The target was pre-mRNA-splicing factor PRP46 from Agaricomycetes incertae sedis.

Target sequence: MRTKAQIHVLAGHTGTVADVKCQESDPQVITGSMDSTVRLWDLAAGKTMTTLTHHKKSVRALAVHPTEFSFASGSAGGNNIKKWKCPEGMFVHNFSGHDAIVNTLSVNAEGVLFSGGDNGTISLWDYKTGLPFQNMEDIPQPGSLDAEAGVFCSTFDQTGTRLITGGADKTIKIYAEQTQ

Starting minibinder: SDERLEEIANIRFDVEGLAPYLDDRRLLDDIVMVQFGVVYKLARREGLSPEEAREAVRRFMDNFYRELEERGWARYLPKERARRLLEEVLRRYS

This is the structural model for those sequences.
Amino acid sequence: MRTKAQIHVLAGHTGTVADVKCQESDPQVITGSMDSTVRLWDLAAGKTMTTLTHHKKSVRALAVHPTEFSFASGSAGGNNIKKWKCPEGMFVHNFSGHDAIVNTLSVNAEGVLFSGGDNGTISLWDYKTGLPFQNMEDIPQPGSLDAEAGVFCSTFDQTGTRLITGGADKTIKIYAEQTQ
Amino acid sequence: SDERLEEIANIRFDVEGLAPYLDDRRLLDDIVMVQFGVVYKLARREGLSPEEAREAVRRFMDNFYRELEERGWARYLPKERARRLLEEVLRRYS
Repeated sequence: MRTKAQIHVLAGHTGTVADVKCQESDPQVITGSMDSTVRLWDLAAGKTMTTLTHHKKSVRALAVHPTEFSFASGSAGGNNIKKWKCPEGMFVHNFSGHDAIVNTLSVNAEGVLFSGGDNGTISLWDYKTGLPFQNMEDIPQPGSLDAEAGVFCSTFDQTGTRLITGGADKTIKIYAEQTQ
Repeated sequence: SDERLEEIANIRFDVEGLAPYLDDRRLLDDIVMVQFGVVYKLARREGLSPEEAREAVRRFMDNFYRELEERGWARYLPKERARRLLEEVLRRYS
């Protein structure tokens, strides 16, 4: 891996960019912002291809599917998690039922989407159908405050079988897929 | 403020809890990157600017790495690798 100089300034959002994802196919850059929009970028031109304005609140989380040409965006309020098809940003469906401010999304190749809420709630979804199949609470460190309940960051490991999460209570948790 | 930046930079995760994962380099990388992301987001929630939050994470990395060195675990995560993981996380936040 080598260090690269900044090639382009991707200007256009009117609020802080809360998440950036890159991928090999178009659009190569996707951003979510505190201005409640998702932008799909023409990296070569350094300009916005498409602006998605469906979210009503800040977009704090993005997850790009590793093999399907699609991604998910997470926000707050009703219909806070949405799936989009690349490259044009066509809306596919919502992931409905995680009633929280969504801080983090992660998706693996098997089509498991993880959502982590600012209130410490967690949902798992079938990425293709948008249906939830598990909900749970992240257990905060003993003695922590309510403000320390949130799930802030996540990733699936390289195999897609382990999920690493980080919370506002300064804990790291590792969840493993239970096999038969 | 500078005081809030220092509070964020002095956050301590459970470094001894890394012991079971030290031999799994890719998982260790993921754990460390999630820690950096959490520190950044905590800084932003406390009202630090994006640049202040990035500085807080850089100082956090120095403190975290010092703890690894004290435990003799630096060989599992060379300092240049930790720096590259940090820069990858910081590129996600502009």

All structures and binding changes described here are computed predictions, not experimental observations.

The first mutant, R45N+R92V, was a poorer predicted binder than the starting design. In the binder's second helix, R45 had hydrogen-bonded to the backbone of target A147 and lain against F152. The shorter asparagine lost the bond and only grazed the ring. Position 92, in the fourth helix, was at the fringe of the interface with either residue, so lost reach at 45 was the likelier cause.

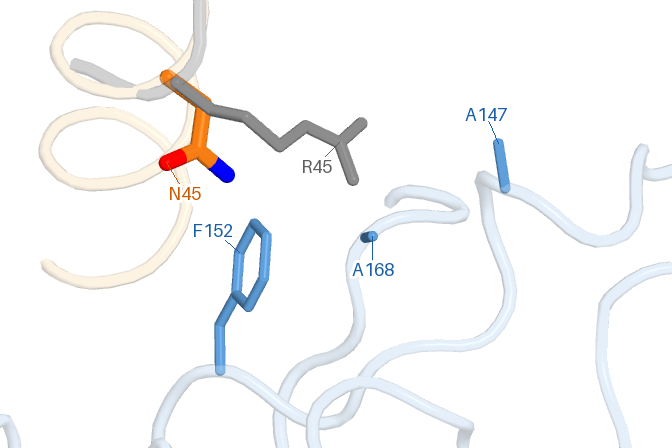
R45N beside target A147, F152 and A168, with the old side chain gray, the new one orange and target residues blue. Only one of the repeated predictions is pictured each time, with dashes for its possible hydrogen bonds; the description keeps to bonds found in a majority of the models.

L42A+R45I brought a large predicted loss, and the complex could not be modelled reliably. Binder L42 had rested against target F152, A168 and K170. Alanine offers much less nonpolar surface, and isoleucine cannot make arginine's side-chain hydrogen bond, so the pair probably weakened this whole patch.

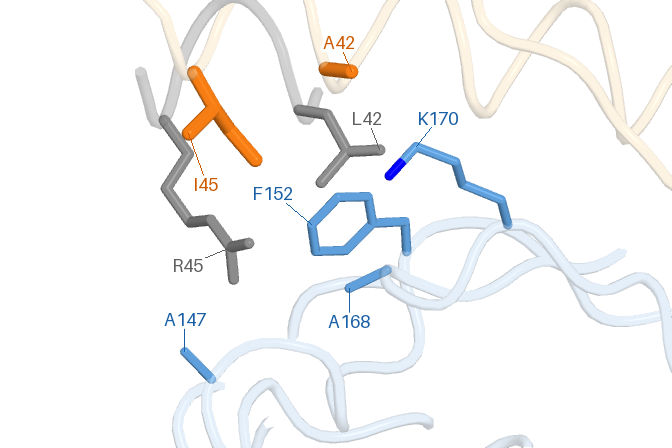
L42A and R45I with target A147, F152, A168 and K170.

R26T+R44H outperformed the starting design in silico and became the parent sequence. Both changes lay in the second helix. Threonine gave up the hydrogen bond and most of the contact that R26 had made with target Q158, while H44 merely brushed target T16 and M34, much as arginine had brushed T16. These contacts did not explain the gain.

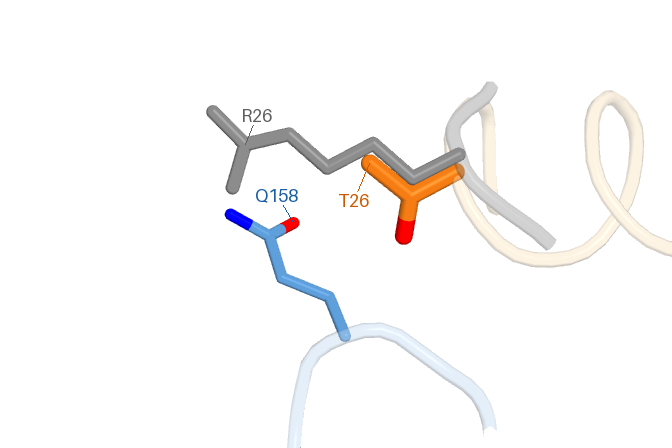
R26T next to target Q158.

With F13W+K41I, predicted affinity fell. Tryptophan in the binder's loop kept phenylalanine's contacts with target K170 and I172 and added T171. Binder K41, however, had hydrogen-bonded to the backbone of target N103 and F152 and touched C153, whereas isoleucine kept only the packing against F152. Binder R45 also traded its bond to A147 for a salt bridge with target D118, close to the like-charged R60. Losing the lysine's amino group plausibly outweighed the larger ring.

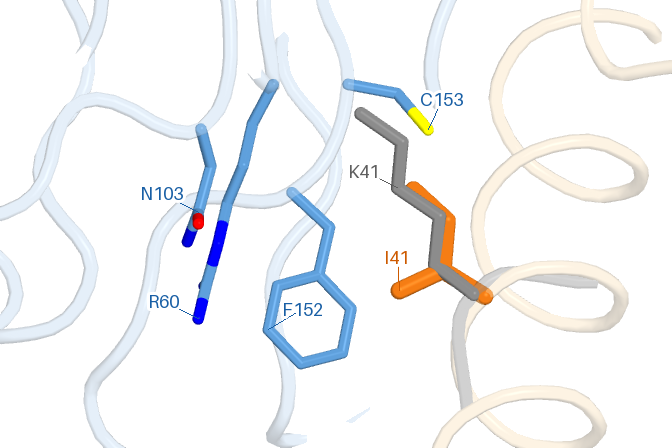
K41I among target R60, N103, F152 and C153.

Y21W+D30Q was expected to reduce affinity. Binder loop position 21 lay against target I174 with either aromatic residue. In the second helix, Q30 kept aspartate's contact with target T155 and added a hydrogen bond to it. Nothing here accounted for the loss, a reminder that an extra hydrogen bond need not improve a design.

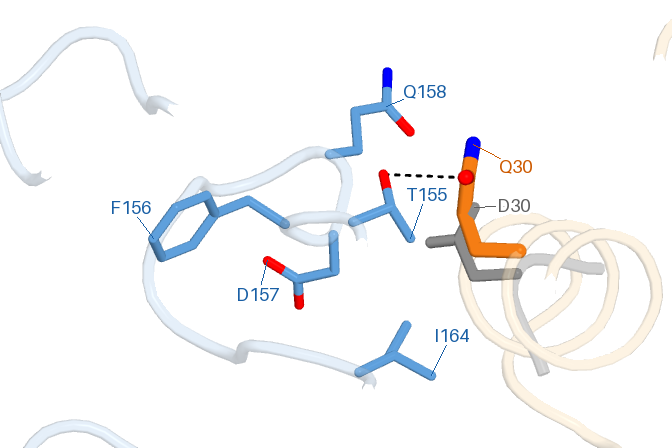
D30Q near target T155, D157, Q158 and I164.

F13N+I31P+V34A underperformed badly in silico, with no dependable placement on the target. Binder I31 had covered target I172 and I174, V34 had met C153, I164 and I172, and F13 had also leaned on I172. The changes stripped nonpolar bulk from this shared surface, and proline, which lacks a backbone NH, may have disrupted the second helix as well.

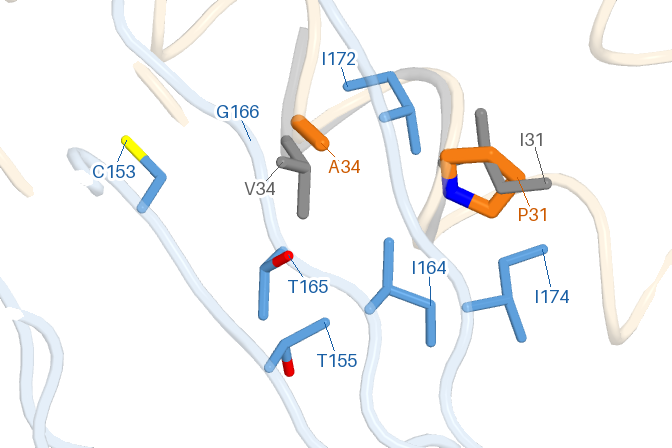
I31P and V34A, overlaid on the parent sequence's pose, with target C153, I164, I172 and I174.

D30A+Q35I+R92Q gave a predicted gain, and all three changes were carried forward. Binder position 30 moved its contact from target T155 to D157 and I164, where a small, uncharged side chain plausibly suited both the acidic and the nonpolar neighbour. I35 met target I172 as glutamine had, but with a fully hydrophobic side chain. Q92 made only light contact, without the backbone hydrogen bond to target V20 that R92 had in the parent sequence. Elsewhere, binder T26 gained a hydrogen bond to target R162. No single change could be credited.

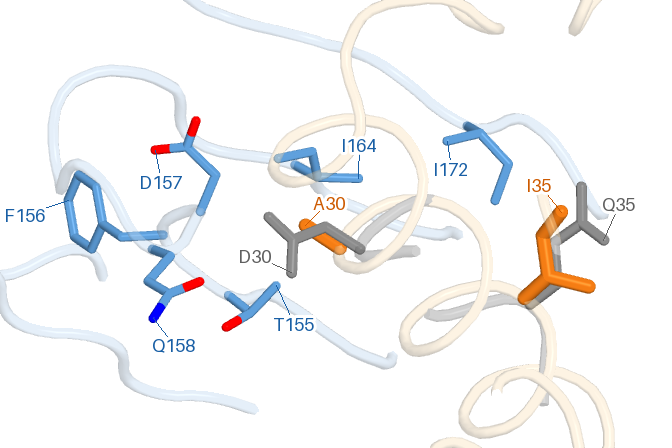
D30A and Q35I with target T155, D157, I164 and I172.

Predicted affinity dropped sharply for I35Y+V38H, which yielded no trustworthy complex. Binder I35 had sat against target I172, and V38 against C153 and G166. Glycine has no side chain and lets a helix come close, so the larger, more polar rings probably crowded a surface suited to compact aliphatic residues.

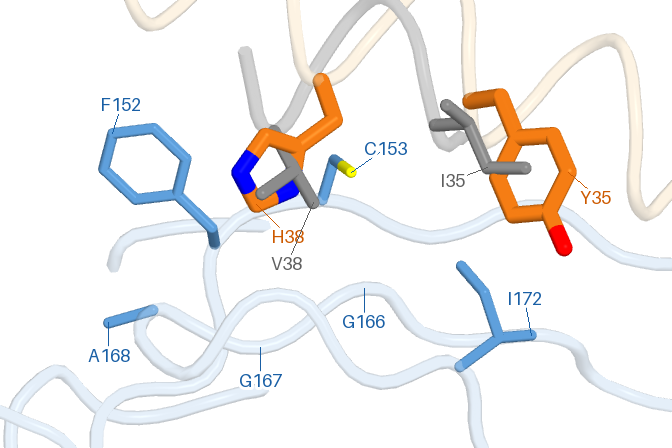
I35Y and V38H facing target C153, G166 and I172.

T26Y+G37I was a poorer predicted binder than the parent sequence. Tyrosine reached target Q158 and T159 but lost threonine's hydrogen bond to R162. I37 pressed against target C153, which glycine had hardly touched, while binder V38 and K41 lost that residue and V34 lost S154. The added bulk at 37 may have displaced useful neighbours.

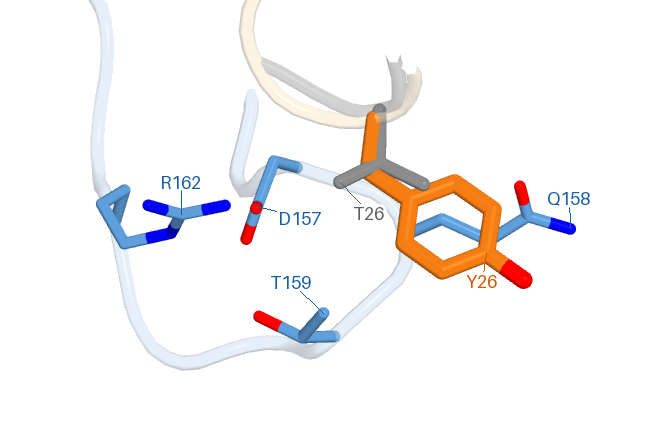
T26Y alongside target D157, Q158, T159 and R162.

F13Q+L27D was expected to reduce affinity greatly, and its binding mode was unresolved. Binder L27, early in the second helix, had nestled against target R162 and I164. Aspartate might seem a good partner for arginine, but burying its charge beside isoleucine would probably be costly. Glutamine also removed the ring that had met target K170 and I172, leaving the blame uncertain.

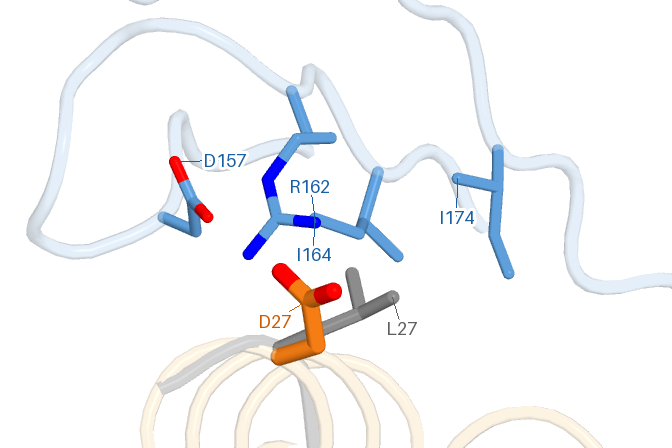
L27D, overlaid on the parent sequence's pose, with target D157, R162, I164 and I174.

F13D+T26H was a better predicted binder and became the parent sequence. D13 gave up target I172 but stayed against K170 and formed a backbone-to-backbone hydrogen bond with it; a negative charge may also have suited that lysine. H26 exchanged threonine's bond to target R162 for one to Q158 and also contacted T159. The binder shifted, and its R4 engaged target Q134 and Q178. The gain could have come from either change or from the new pose, but an aromatic residue at 13 was evidently dispensable.

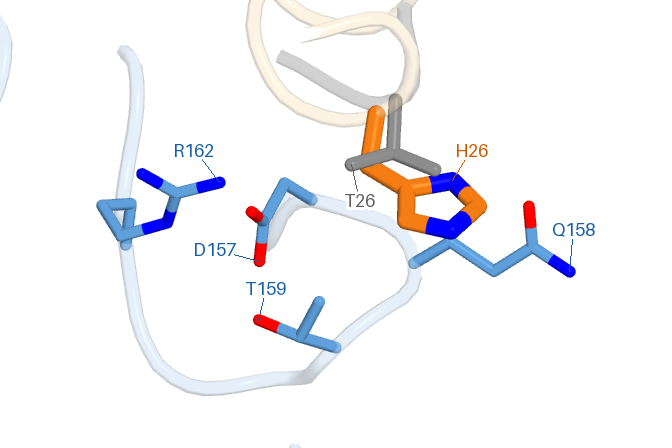
T26H beside target D157, Q158, T159 and R162.

E7L+I8A produced a large predicted loss. Both residues lay in the binder's first strand, which paired with a target strand. E7 had formed a salt bridge with target K173, and leucine kept the packing against K173 and Y175 without the charge pairing. A8 retained the backbone bond to target I174 but no longer reached A176. Backbone pairing alone appeared insufficient without matching side chains.

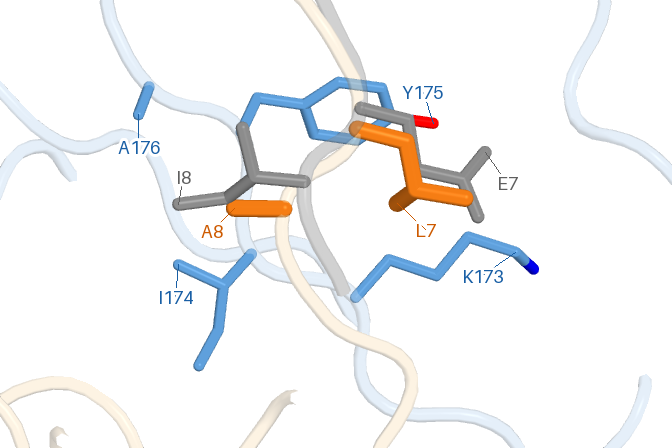
E7L and I8A along target K173, I174, Y175 and A176.

A30M+I31F fell far below the parent sequence in silico. Both larger side chains kept their old partners, with M30 adding target T155 and F31 adding I172. Yet the binder moved, and its D13, H26 and L27 lost their packing against target K170, T159 and I164, respectively. Despite new contacts elsewhere, the extra volume probably prevented the helix from seating as before.

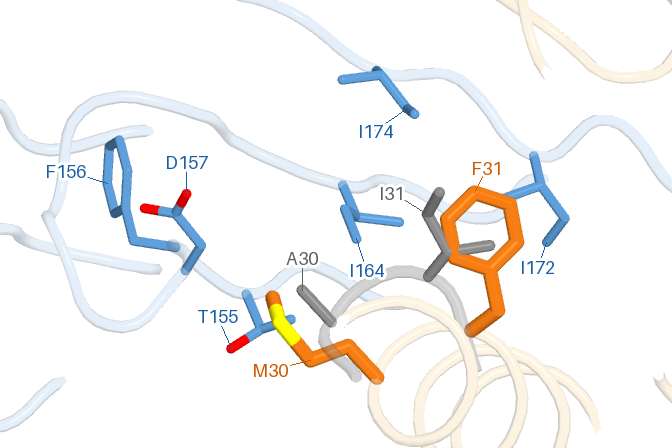
A30M and I31F against target T155, D157, I164, I172 and I174.

For A9I+N10R+D13F, predicted affinity declined. In the binder's strand, A9 had made a backbone bond to target I174 and N10 had touched K173, but neither replacement held a lasting contact. Arginine may have been repelled by that lysine. F13 regained target I172 but lost the backbone bond to K170, and as the pose moved, binder R4 let go of target Q134 and Q178. Restoring the ring apparently did not make up for a loosened strand.

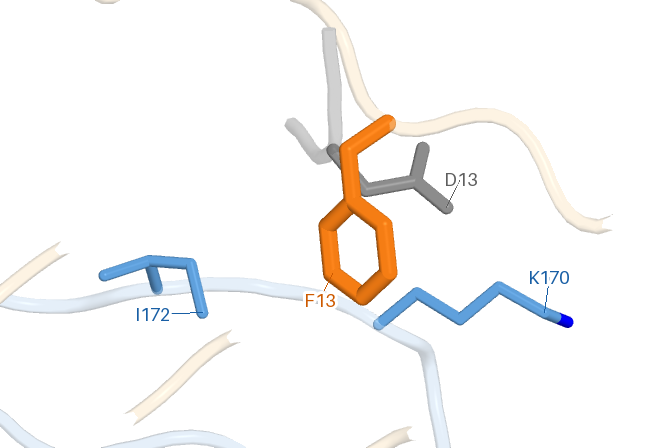
D13F with target K170 and I172.

E7R+R12M was a much poorer predicted binder. Binder E7 had paired with target K173 and lain against Y175, and loop residue R12 had touched target Q141. Neither new residue kept a stable contact. As with leucine at 7, the salt bridge disappeared, and here the reversed charge may have added repulsion. Both mutants pointed to a role for the glutamate, though neither isolated it.

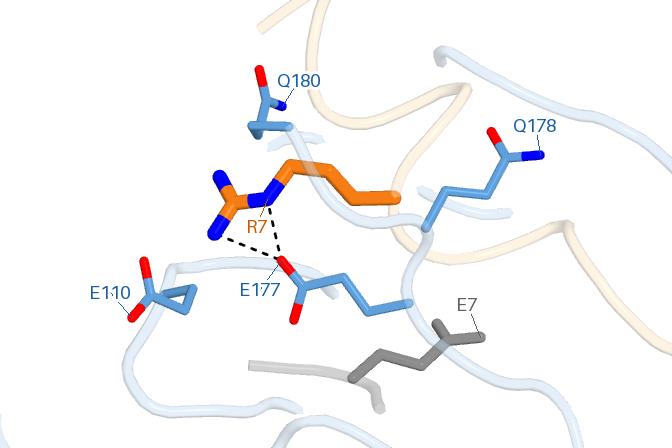
E7R, with the parent binder overlaid on the new pose, near target E110, E177, Q178 and Q180.

The best design was the parent sequence established by F13D+T26H. Relative to the start, it carried F13D+R26H+D30A+Q35I+R44H+R92Q. It was a far better predicted binder, and its interface was modelled with confidence.

Final sequence: SDERLEEIANIRDDVEGLAPYLDDRHLLDAIVMVIFGVVYKLAHREGLSPEEAREAVRRFMDNFYRELEERGWARYLPKERARRLLEEVLRQYS

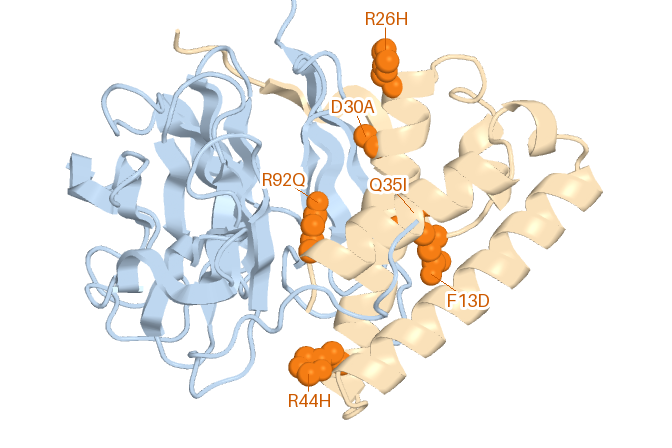
The whole final complex, with the target pale blue, the binder pale orange and side chains that differ from the start as orange spheres.

Since changes were always tested together, the preferences at single positions remain inferences. The predictions favor a binder that pairs a strand with target I172 to A176, through backbone bonds from binder positions 6, 8, 9 and 11. Along that strand they favor glutamate at 7 for target K173 and a substantial hydrophobic residue at 8 for I174 and A176, followed by aspartate in the loop at 13, beside K170.

On the second helix, they favor aliphatic side chains at binder positions 27, 31, 34, 35 and 38, covering target C153, I164, G166, I172 and I174, with leucine at 42 against F152 and A168. Small residues are preferred at 30 and 37. Around this core, the favored polar residues are histidine at 26 for target Q158, lysine at 41 for the backbone of N103 and F152, and arginine at 45 against F152.

The predictions argue against proline or an acidic residue within the helix's hydrophobic core, shrinking its nonpolar residues to alanine, forcing rings into positions 31, 35 and 38, and placing positive charge on the strand opposite target K173.